Researcher: The target is an HPt domain-containing protein from Lachnospiraceae: MNEENKKLLLEAGVDLDRTMERFMNNEGLYLKFLKRFPEDPNYAQMKENIENRQYEEAFKNAHTLKGLSGNLGLEPFYQTISALTEQLRNQNLDHLEESMKEAEEVYGMLIQKISRL

The starting nanobody, numbered sequentially along its chain, is: EVQLVESGGGVVQPGGSLRLSCAASGFDFILFAMSWVRQAPGKGPEWVSSISGIQGTTLYADSVKGRFTISRDNSKNTLYLQMNSLRPEDTALYYCARDNGGGDPSSSLDDLDHSSQGTLVTVSS

The predicted pose of the binder on its target:
């Protein structure tokens, strides 16, 4: 992996050692799936479902994003989406707006770093 | 869209074998752990086995260890369950599911986000 891509991934909070071990040191395979992450419709769908108070559907979106981000080693986003997942699972919505604001900031940063790869 | 289509169920005698298949489409199969779940008549769902995506690490419920083997073919987007030494208590509806927990066993079903409709396995003499 070139130095610029490594820097971008570290700035995005990727644990490169653990993630590369999961991908059996196949950097090309990892980057292929990472570059497809912004195309996954679940984040936009989750936002729309929350706005429409469809919390069961938003939970399904968040749950998928949690799994995907965990597999790709996207630790900061994984943490924020995990909190949202549990809030939506239990419909404990007291902190939902705050968690969504945090998720949007982390997601936006992540998409911007991925676009430079 | 995520689609999971299972096959291979049927009626067998005790001690017999069956192989279940689950064809996946609409997602990057290799990135996700996959699980088999069964539901016997009148009972709740029971986790049977899981296999992680890229590394292929397998886990089994105690009730099936040594008799069932989970596997996957990532080039064909297909999940398998080889069931040997079948017993009447293995009679259930079997379905496959995509597992967002990375194949971590929990007997918890909370990490399954998509499942197939199921295929019936009946073990009777």
């Amino acid at each position: 992996m070139n130095e610029e891509n490594k820097k971008l991934l570290l700035e995005a909070g990727v644990d490169l050692d653990r993630t590369m071990e999961r991908f059996m040191n196949n950097e090309g395979l990892y980057l292929k799936f990472l570059k497809r992450f912004p195309e996954d419709p679940n984040y936009a769908q989750m936002k729309e479902n929350i706005e429409n108070r469809q919390y069961e559907e938003a939970f399904k979106n968040a749950h998928t994003l949690k799994g995907l981000s965990g597999n790709l080693g996207l630790e900061p986003f994984y943490q924020t989406i995990s909190a949202l997942t549990e809030q939506l699972r239990n419909q404990n919505l007291d902190h939902l707006e705050e968690s969504m604001k945090e998720a949007e900031e982390v997601y936006g940063m992540l998409i911007q770093k991925i676009s430079r790869l | 869209e995520v689609q999971l289509v299972e096959s291979g169920g049927g009626v067998v005698q005790p001690g017999g074998s069956l192989r279940l298949s689950c064809a996946a489409s609409g997602f990057d199969f290799i990135l996700f752990a996959m699980s088999w779940v069964r539901q016997a008549p009148g009972k709740g769902p029971e986790w049977v086995s899981s296999i992680s995506g890229i590394q292929g690490t397998t886990l089994y419920a105690d009730s099936v260890k040594g008799r069932f083997t989970i596997s996957r073919d990532n080039s064909k987007n297909t999940l398998y369950l080889q069931m040997n030494s079948l017993r009447p208590e293995d009679t259930a509806l079997y379905y496959c599911a995509r597992d967002n927990g990375g194949g971590d066993p929990s007997s918890s079903l909370d990490d399954l986000d998509h499942s197939s409709q199921g295929t019936l396995v009946t073990v009777s003499s």

Modeller: Every structure and binding effect here is predicted by computation, not measured.

Researcher: What does the binder mutation N100I do to binding strength?

Modeller: Predicted strength is about unchanged, so the starting design remains the incumbent. Isoleucine packs against target H63 and G67 as asparagine does, but gives up the hydrogen bond to the H63 backbone. Binder D110 also loses its backbone hydrogen bond to target R89. The added nonpolar surface may offset those losses.

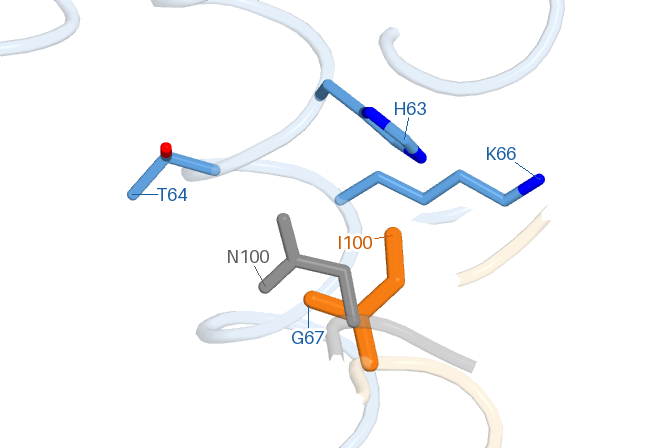
N100I is shown with the old side chain gray, the new one orange, and target H63, T64, K66 and G67 blue. Dashes in these pictures mark polar contacts in a single prediction; the text counts only contacts that most of the models share.

Researcher: Does the D111L variant lose affinity?

Modeller: Yes, computed affinity falls, and D111 stays. The aspartate only grazes target H63, yet with leucine there is no reliable bound pose. That light contact doesn't explain the loss, though the negative charge may matter.

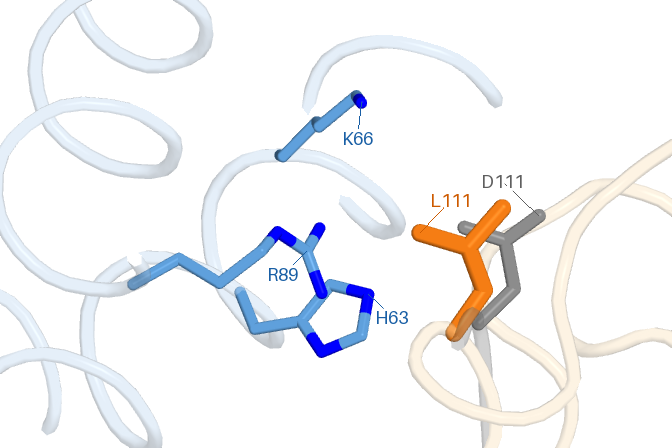
The D111L variant is laid onto the earlier design's pose, near target H63, K66 and R89.

Researcher: How does L31F stack up against the incumbent?

Modeller: Behind it in predicted binding, so it is dropped. Binder L31 packs against target F23 and F33, and its backbone hydrogen-bonds to target N71. The phenylalanine variant cannot be placed with confidence. Its ring is also hydrophobic, but perhaps too bulky for this aromatic patch.

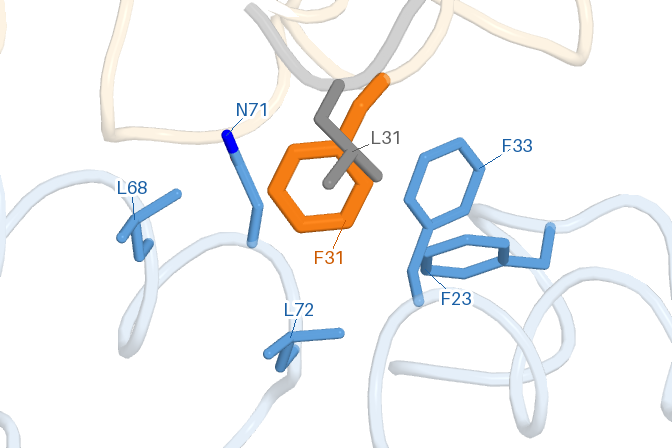
L31F is shown with target F23, F33, L68, N71 and L72.

Researcher: How does L112G affect recognition of the target?

Modeller: Modelled recognition suffers, and L112 is kept. The leucine hardly meets target H63, but glycine leaves the pose uncertain. Removing the side chain and freeing the backbone may loosen the binder's long third binding loop, CDR3.

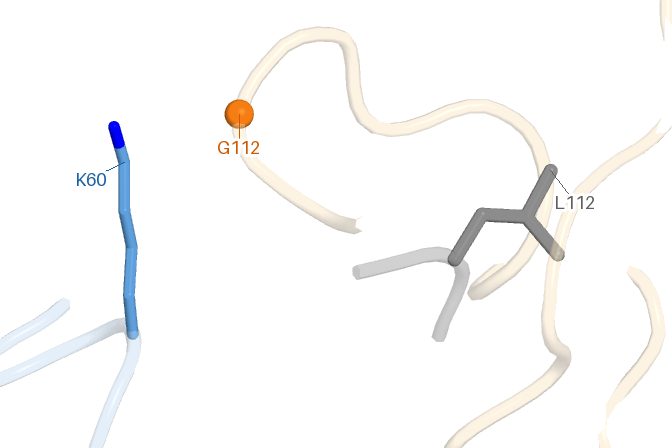
The L112G variant is laid onto the earlier design's pose, with target K60.

Researcher: Is D110Q a gain or a loss for binding?

Modeller: Seemingly a wash in the predictions, so the incumbent stands. Binder D110 hydrogen-bonds through its backbone to target H63 and R89, and glutamine retains the R89 bond. A residue that works through its backbone may depend less on its side chain.

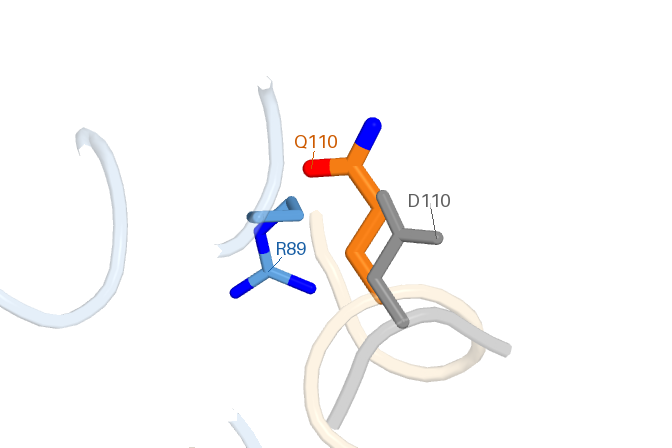
D110Q is shown beside target R89.

Researcher: What is the impact of N100L on binding strength?

Modeller: Predicted strength increases greatly, and this variant becomes the incumbent. Leucine keeps the packing against target H63 and G67, while asparagine's hydrogen bond to the H63 backbone goes, as does the one from binder R98 to target T64. Glycine has no side chain, so G67 plausibly leaves a hollow on the helix for a nonpolar group. Isoleucine, which branches closer to the backbone, brings no such gain, suggesting that shape matters.

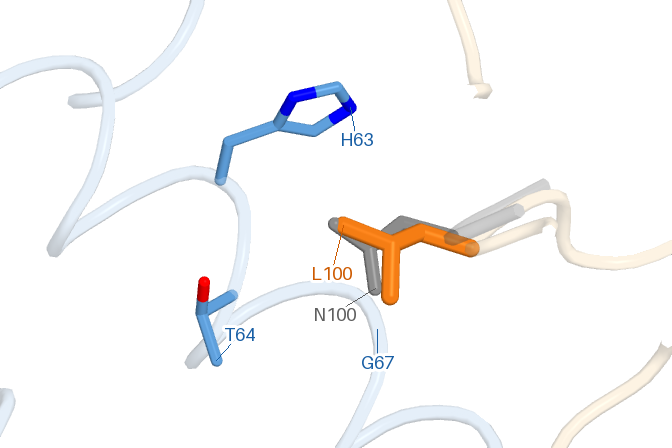
N100L is shown with target H63, T64 and G67.

Researcher: With L100 in place, does Q55D cost affinity?

Modeller: Yes, affinity is predicted to drop, so Q55 stays. The glutamine hydrogen-bonds to the backbone of target E21 and lies against target R22 and M24. Aspartate holds only M24, and binder I54 loses contact with target L29. The shorter side chain probably lacks the reach, and it has no amide to donate a hydrogen bond.

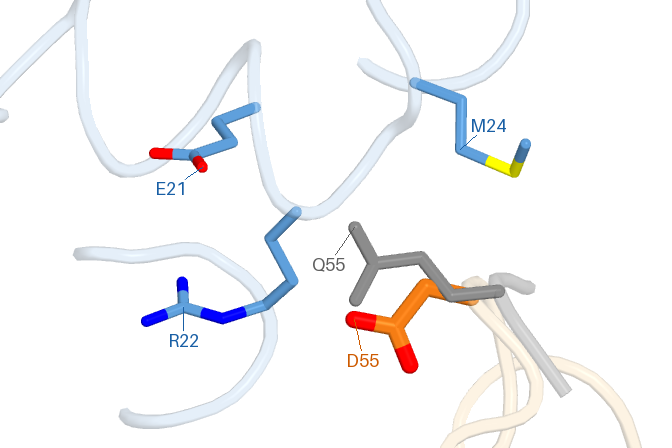
Q55D is shown with target E21, R22 and M24.

Researcher: How does Q55W compare with the incumbent?

Modeller: It trails in computed binding and is set aside. In place of glutamine's contacts, tryptophan packs against target T19, R22, F23 and Y30 and hydrogen-bonds to the target N71 backbone. The pose shifts: binder L31 and F32 gain target L68, and F32 also gains target T64. Meanwhile binder D28 comes off target F33, and binder L31 and I54 come off target F23. Accommodating the large ring seems to cost more than its new contacts return.

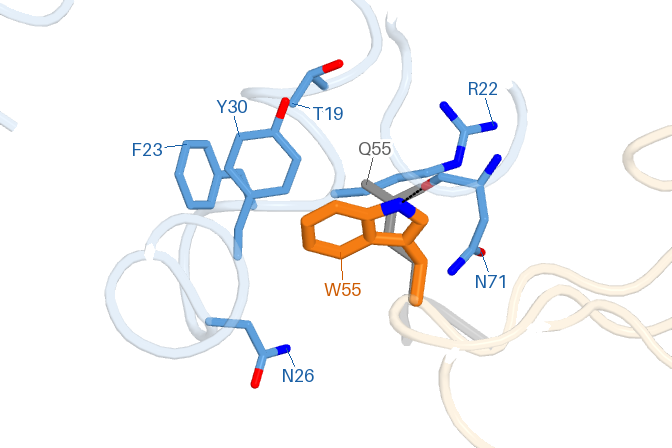
Q55W is shown with the old binder laid onto the new pose, among target T19, R22, F23, N26, Y30 and N71.

Researcher: What does D28Q do to recognition?

Modeller: Predicted recognition suffers badly, and D28 remains. The aspartate rests against target F33 and forms a salt bridge with target R36. Glutamine is longer and neutral, and yields no dependable pose, possibly because that charge pairing is gone.

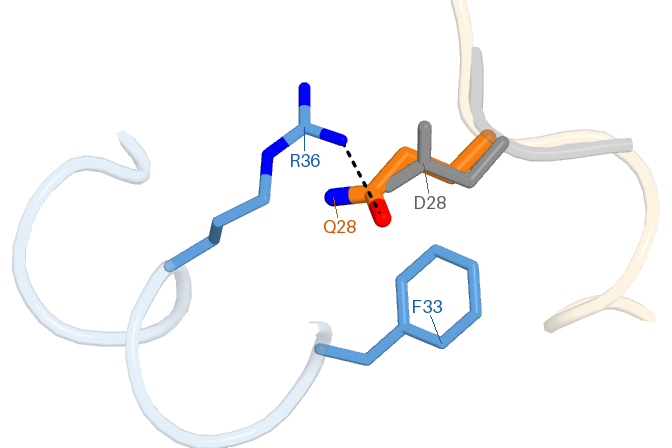
D28Q is shown with target F33 and R36.

Researcher: Would you call R98L a gain or a loss?

Modeller: A large predicted loss, so R98 is retained. In the incumbent the arginine only brushes target T64, yet the leucine variant has no convincing placement. The contacts don't account for this; the arginine may support CDR3 from its base.

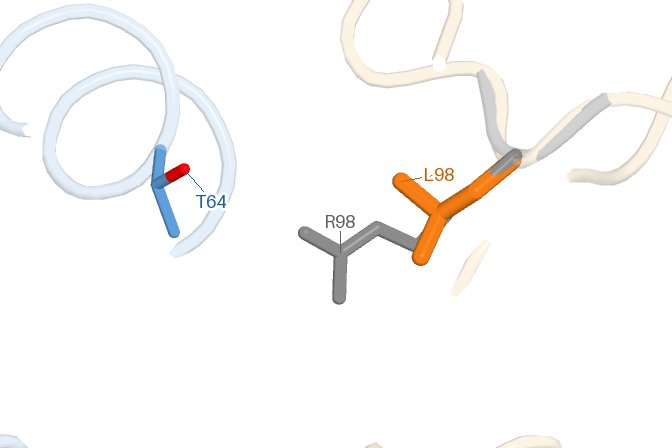
The R98L variant is laid onto the earlier design's pose, near target T64.

Researcher: How does L100M change binding strength?

Modeller: Computed strength decreases, so leucine stays. Methionine covers the same target residues, H63 and G67. Binder F32 even gains packing with target L68, and binder D111 a salt bridge with target K66. Those additions don't explain a decline, but flexible, unbranched methionine may fit less snugly.

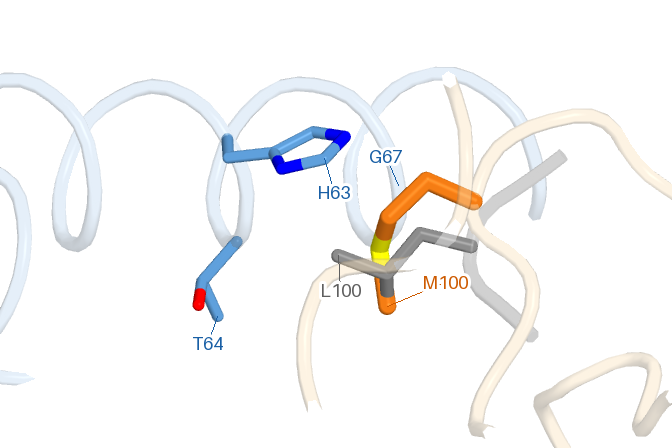
L100M is shown with target H63, T64 and G67.

Researcher: Does the D111H variant lose affinity?

Modeller: Yes, predicted affinity falls sharply, and the mutation is discarded. Histidine, like aspartate, scarcely reaches target H63. Binder G103 gains a backbone hydrogen bond to target N71, while binder Q55 loses its packing against target R22. These small changes hardly explain the drop. Both replacements at 111 remove a negative charge, which may be the common cause.

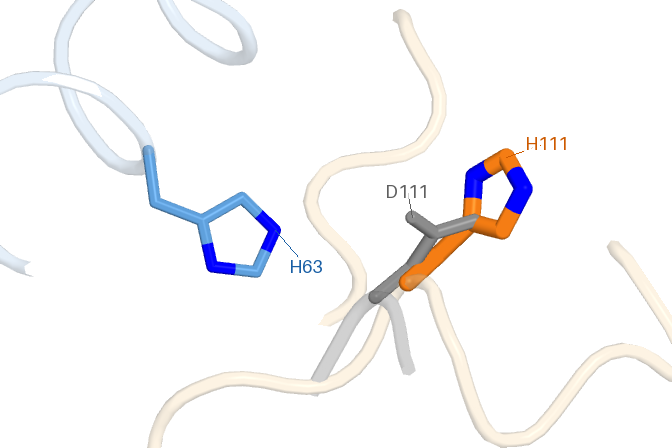
D111H is shown beside target H63.

Researcher: Where does D28N stand against the incumbent?

Modeller: Far behind in modelled binding, so D28 stays. Aspartate's contacts with target F33 and R36 give way to an uncertain pose. Asparagine is nearly the same size but uncharged, so together with D28Q this points to the R36 salt bridge as the important feature.

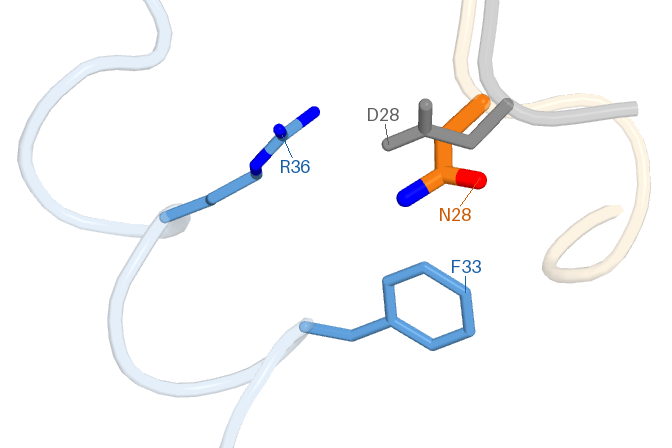
D28N is shown with target F33 and R36.

Researcher: What is the effect of I30L on recognition?

Modeller: Recognition is predicted to improve, and I30L joins N100L in the incumbent. Isoleucine packs against target F33 alone, whereas leucine reaches target L29 too. Moving the branch outward apparently lets a side chain of the same size cover more of this hydrophobic helix face.

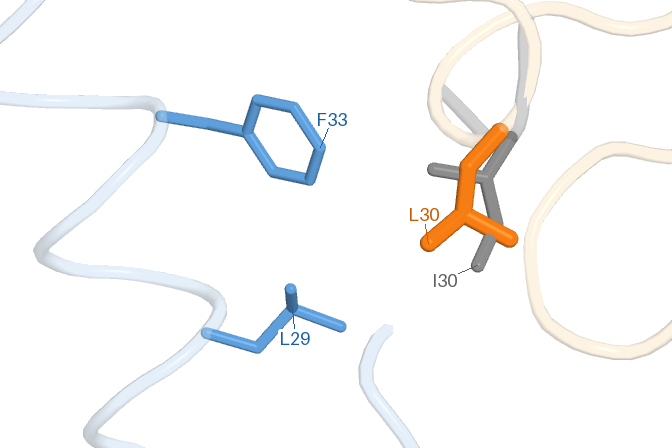
I30L is shown with target L29 and F33.

Researcher: On that background, is L100T a gain or a loss?

Modeller: Seemingly a loss in computed binding, so L100 is kept. Threonine still meets target H63 and G67. Binder F32 adds contact with target L68, and binder D110 adds packing and a backbone hydrogen bond to target R89. Even so, the smaller, more polar threonine probably fills leucine's place less well.

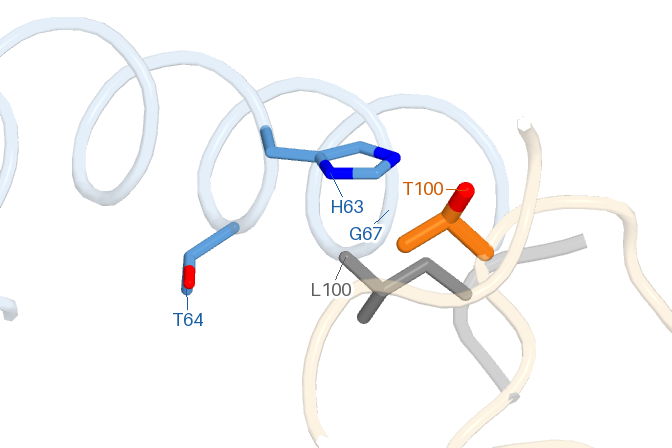
L100T is shown with target H63, T64 and G67.

Researcher: What does L31M do to binding strength?

Modeller: Predicted strength decreases steeply, and L31 remains. Methionine preserves the packing against target F33 and N71 and the backbone hydrogen bond to N71, but trades target F23 for L72. Binder F32 gains target L68. Taken with L31F, this suggests that the site needs leucine's shape, perhaps to engage F23 and F33 together.

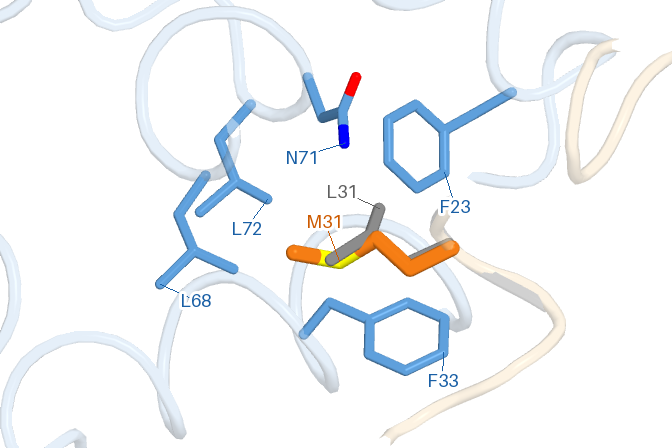
L31M is shown with target F23, F33, L68, N71 and L72.

Researcher: Does L100H give up affinity?

Modeller: Yes, expected affinity is lower, and the incumbent holds. Histidine adds target T64 to leucine's contacts with H63 and G67. Binder F32 gains target G67 and L68, and binder R98 regains its hydrogen bond to T64. More contacts need not mean a better fit, and a flat, polar ring may suit this spot less than leucine does.

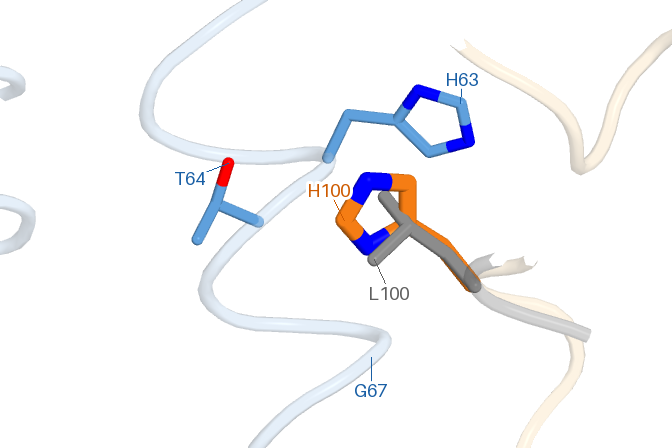
L100H is shown with target H63, T64 and G67.

Researcher: How does P105F stack up against the incumbent?

Modeller: Far ahead in predicted binding, so it is carried forward. Neither proline nor phenylalanine at this CDR3 position makes a persistent target contact. Elsewhere, binder F32 gains packing against target G67 and L68, and binder L100 against target T64. Replacing the rigid proline may let the loop seat better, but similar contacts appear in losing variants, so they don't fully explain the gain.

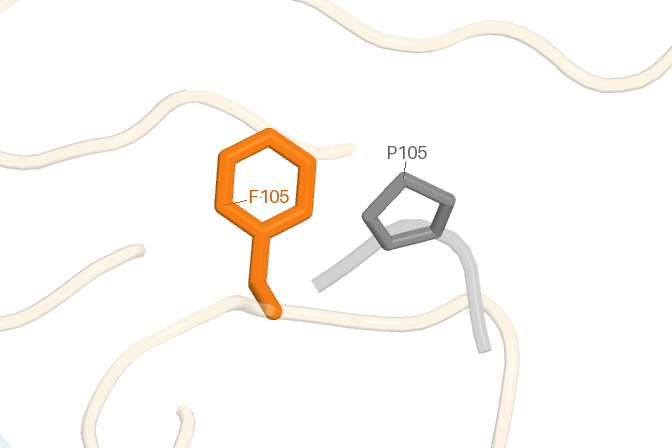
P105F is shown with the old binder laid onto the new pose and no target residue near enough to draw.

Researcher: Which design is best overall?

Modeller: The one combining I30L, N100L and P105F, which is predicted to bind far better than the start, with a confidently modelled interface. Its sequence is: EVQLVESGGGVVQPGGSLRLSCAASGFDFLLFAMSWVRQAPGKGPEWVSSISGIQGTTLYADSVKGRFTISRDNSKNTLYLQMNSLRPEDTALYYCARDLGGGDFSSSLDDLDHSSQGTLVTVSS

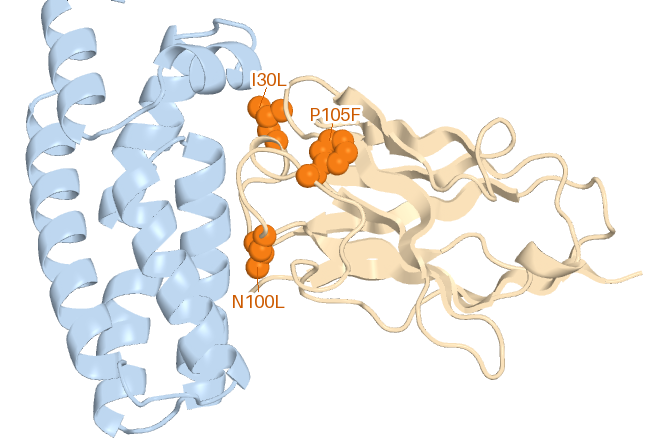
The whole final complex is shown with the target pale blue, the binder pale orange, and the side chains changed by I30L, N100L and P105F as orange spheres.

Researcher: What does this target want from a binder?

Modeller: The predictions favor closely fitting nonpolar side chains on two patches. On one, binder L30, L31 and I54 cover target F23, M24, L29 and F33. On the other, binder F32 and L100 cover target H63, T64, G67 and L68. Leucine is the best of the residues tried at 30, 31 and 100, and away from direct contact, phenylalanine is preferred to proline at binder position 105.

Around those patches, they favor acidic side chains facing the target's basic ones. In the final model, binder D28 pairs with target R36, binder D104 with target R18, and binder D111 with target K66 and R89, although no variant tests D104. Binder Q55 supplies a hydrogen bond to the target E21 backbone, and the binder's own backbone bonds to target N71, Y78 and R89.

They argue against neutralising binder D28 or D111, putting aspartate or tryptophan at 55, or treating hydrophobic residues as interchangeable at 31 and 100. They also favor keeping binder R98 and L112, which appear to matter despite making so little contact with the target.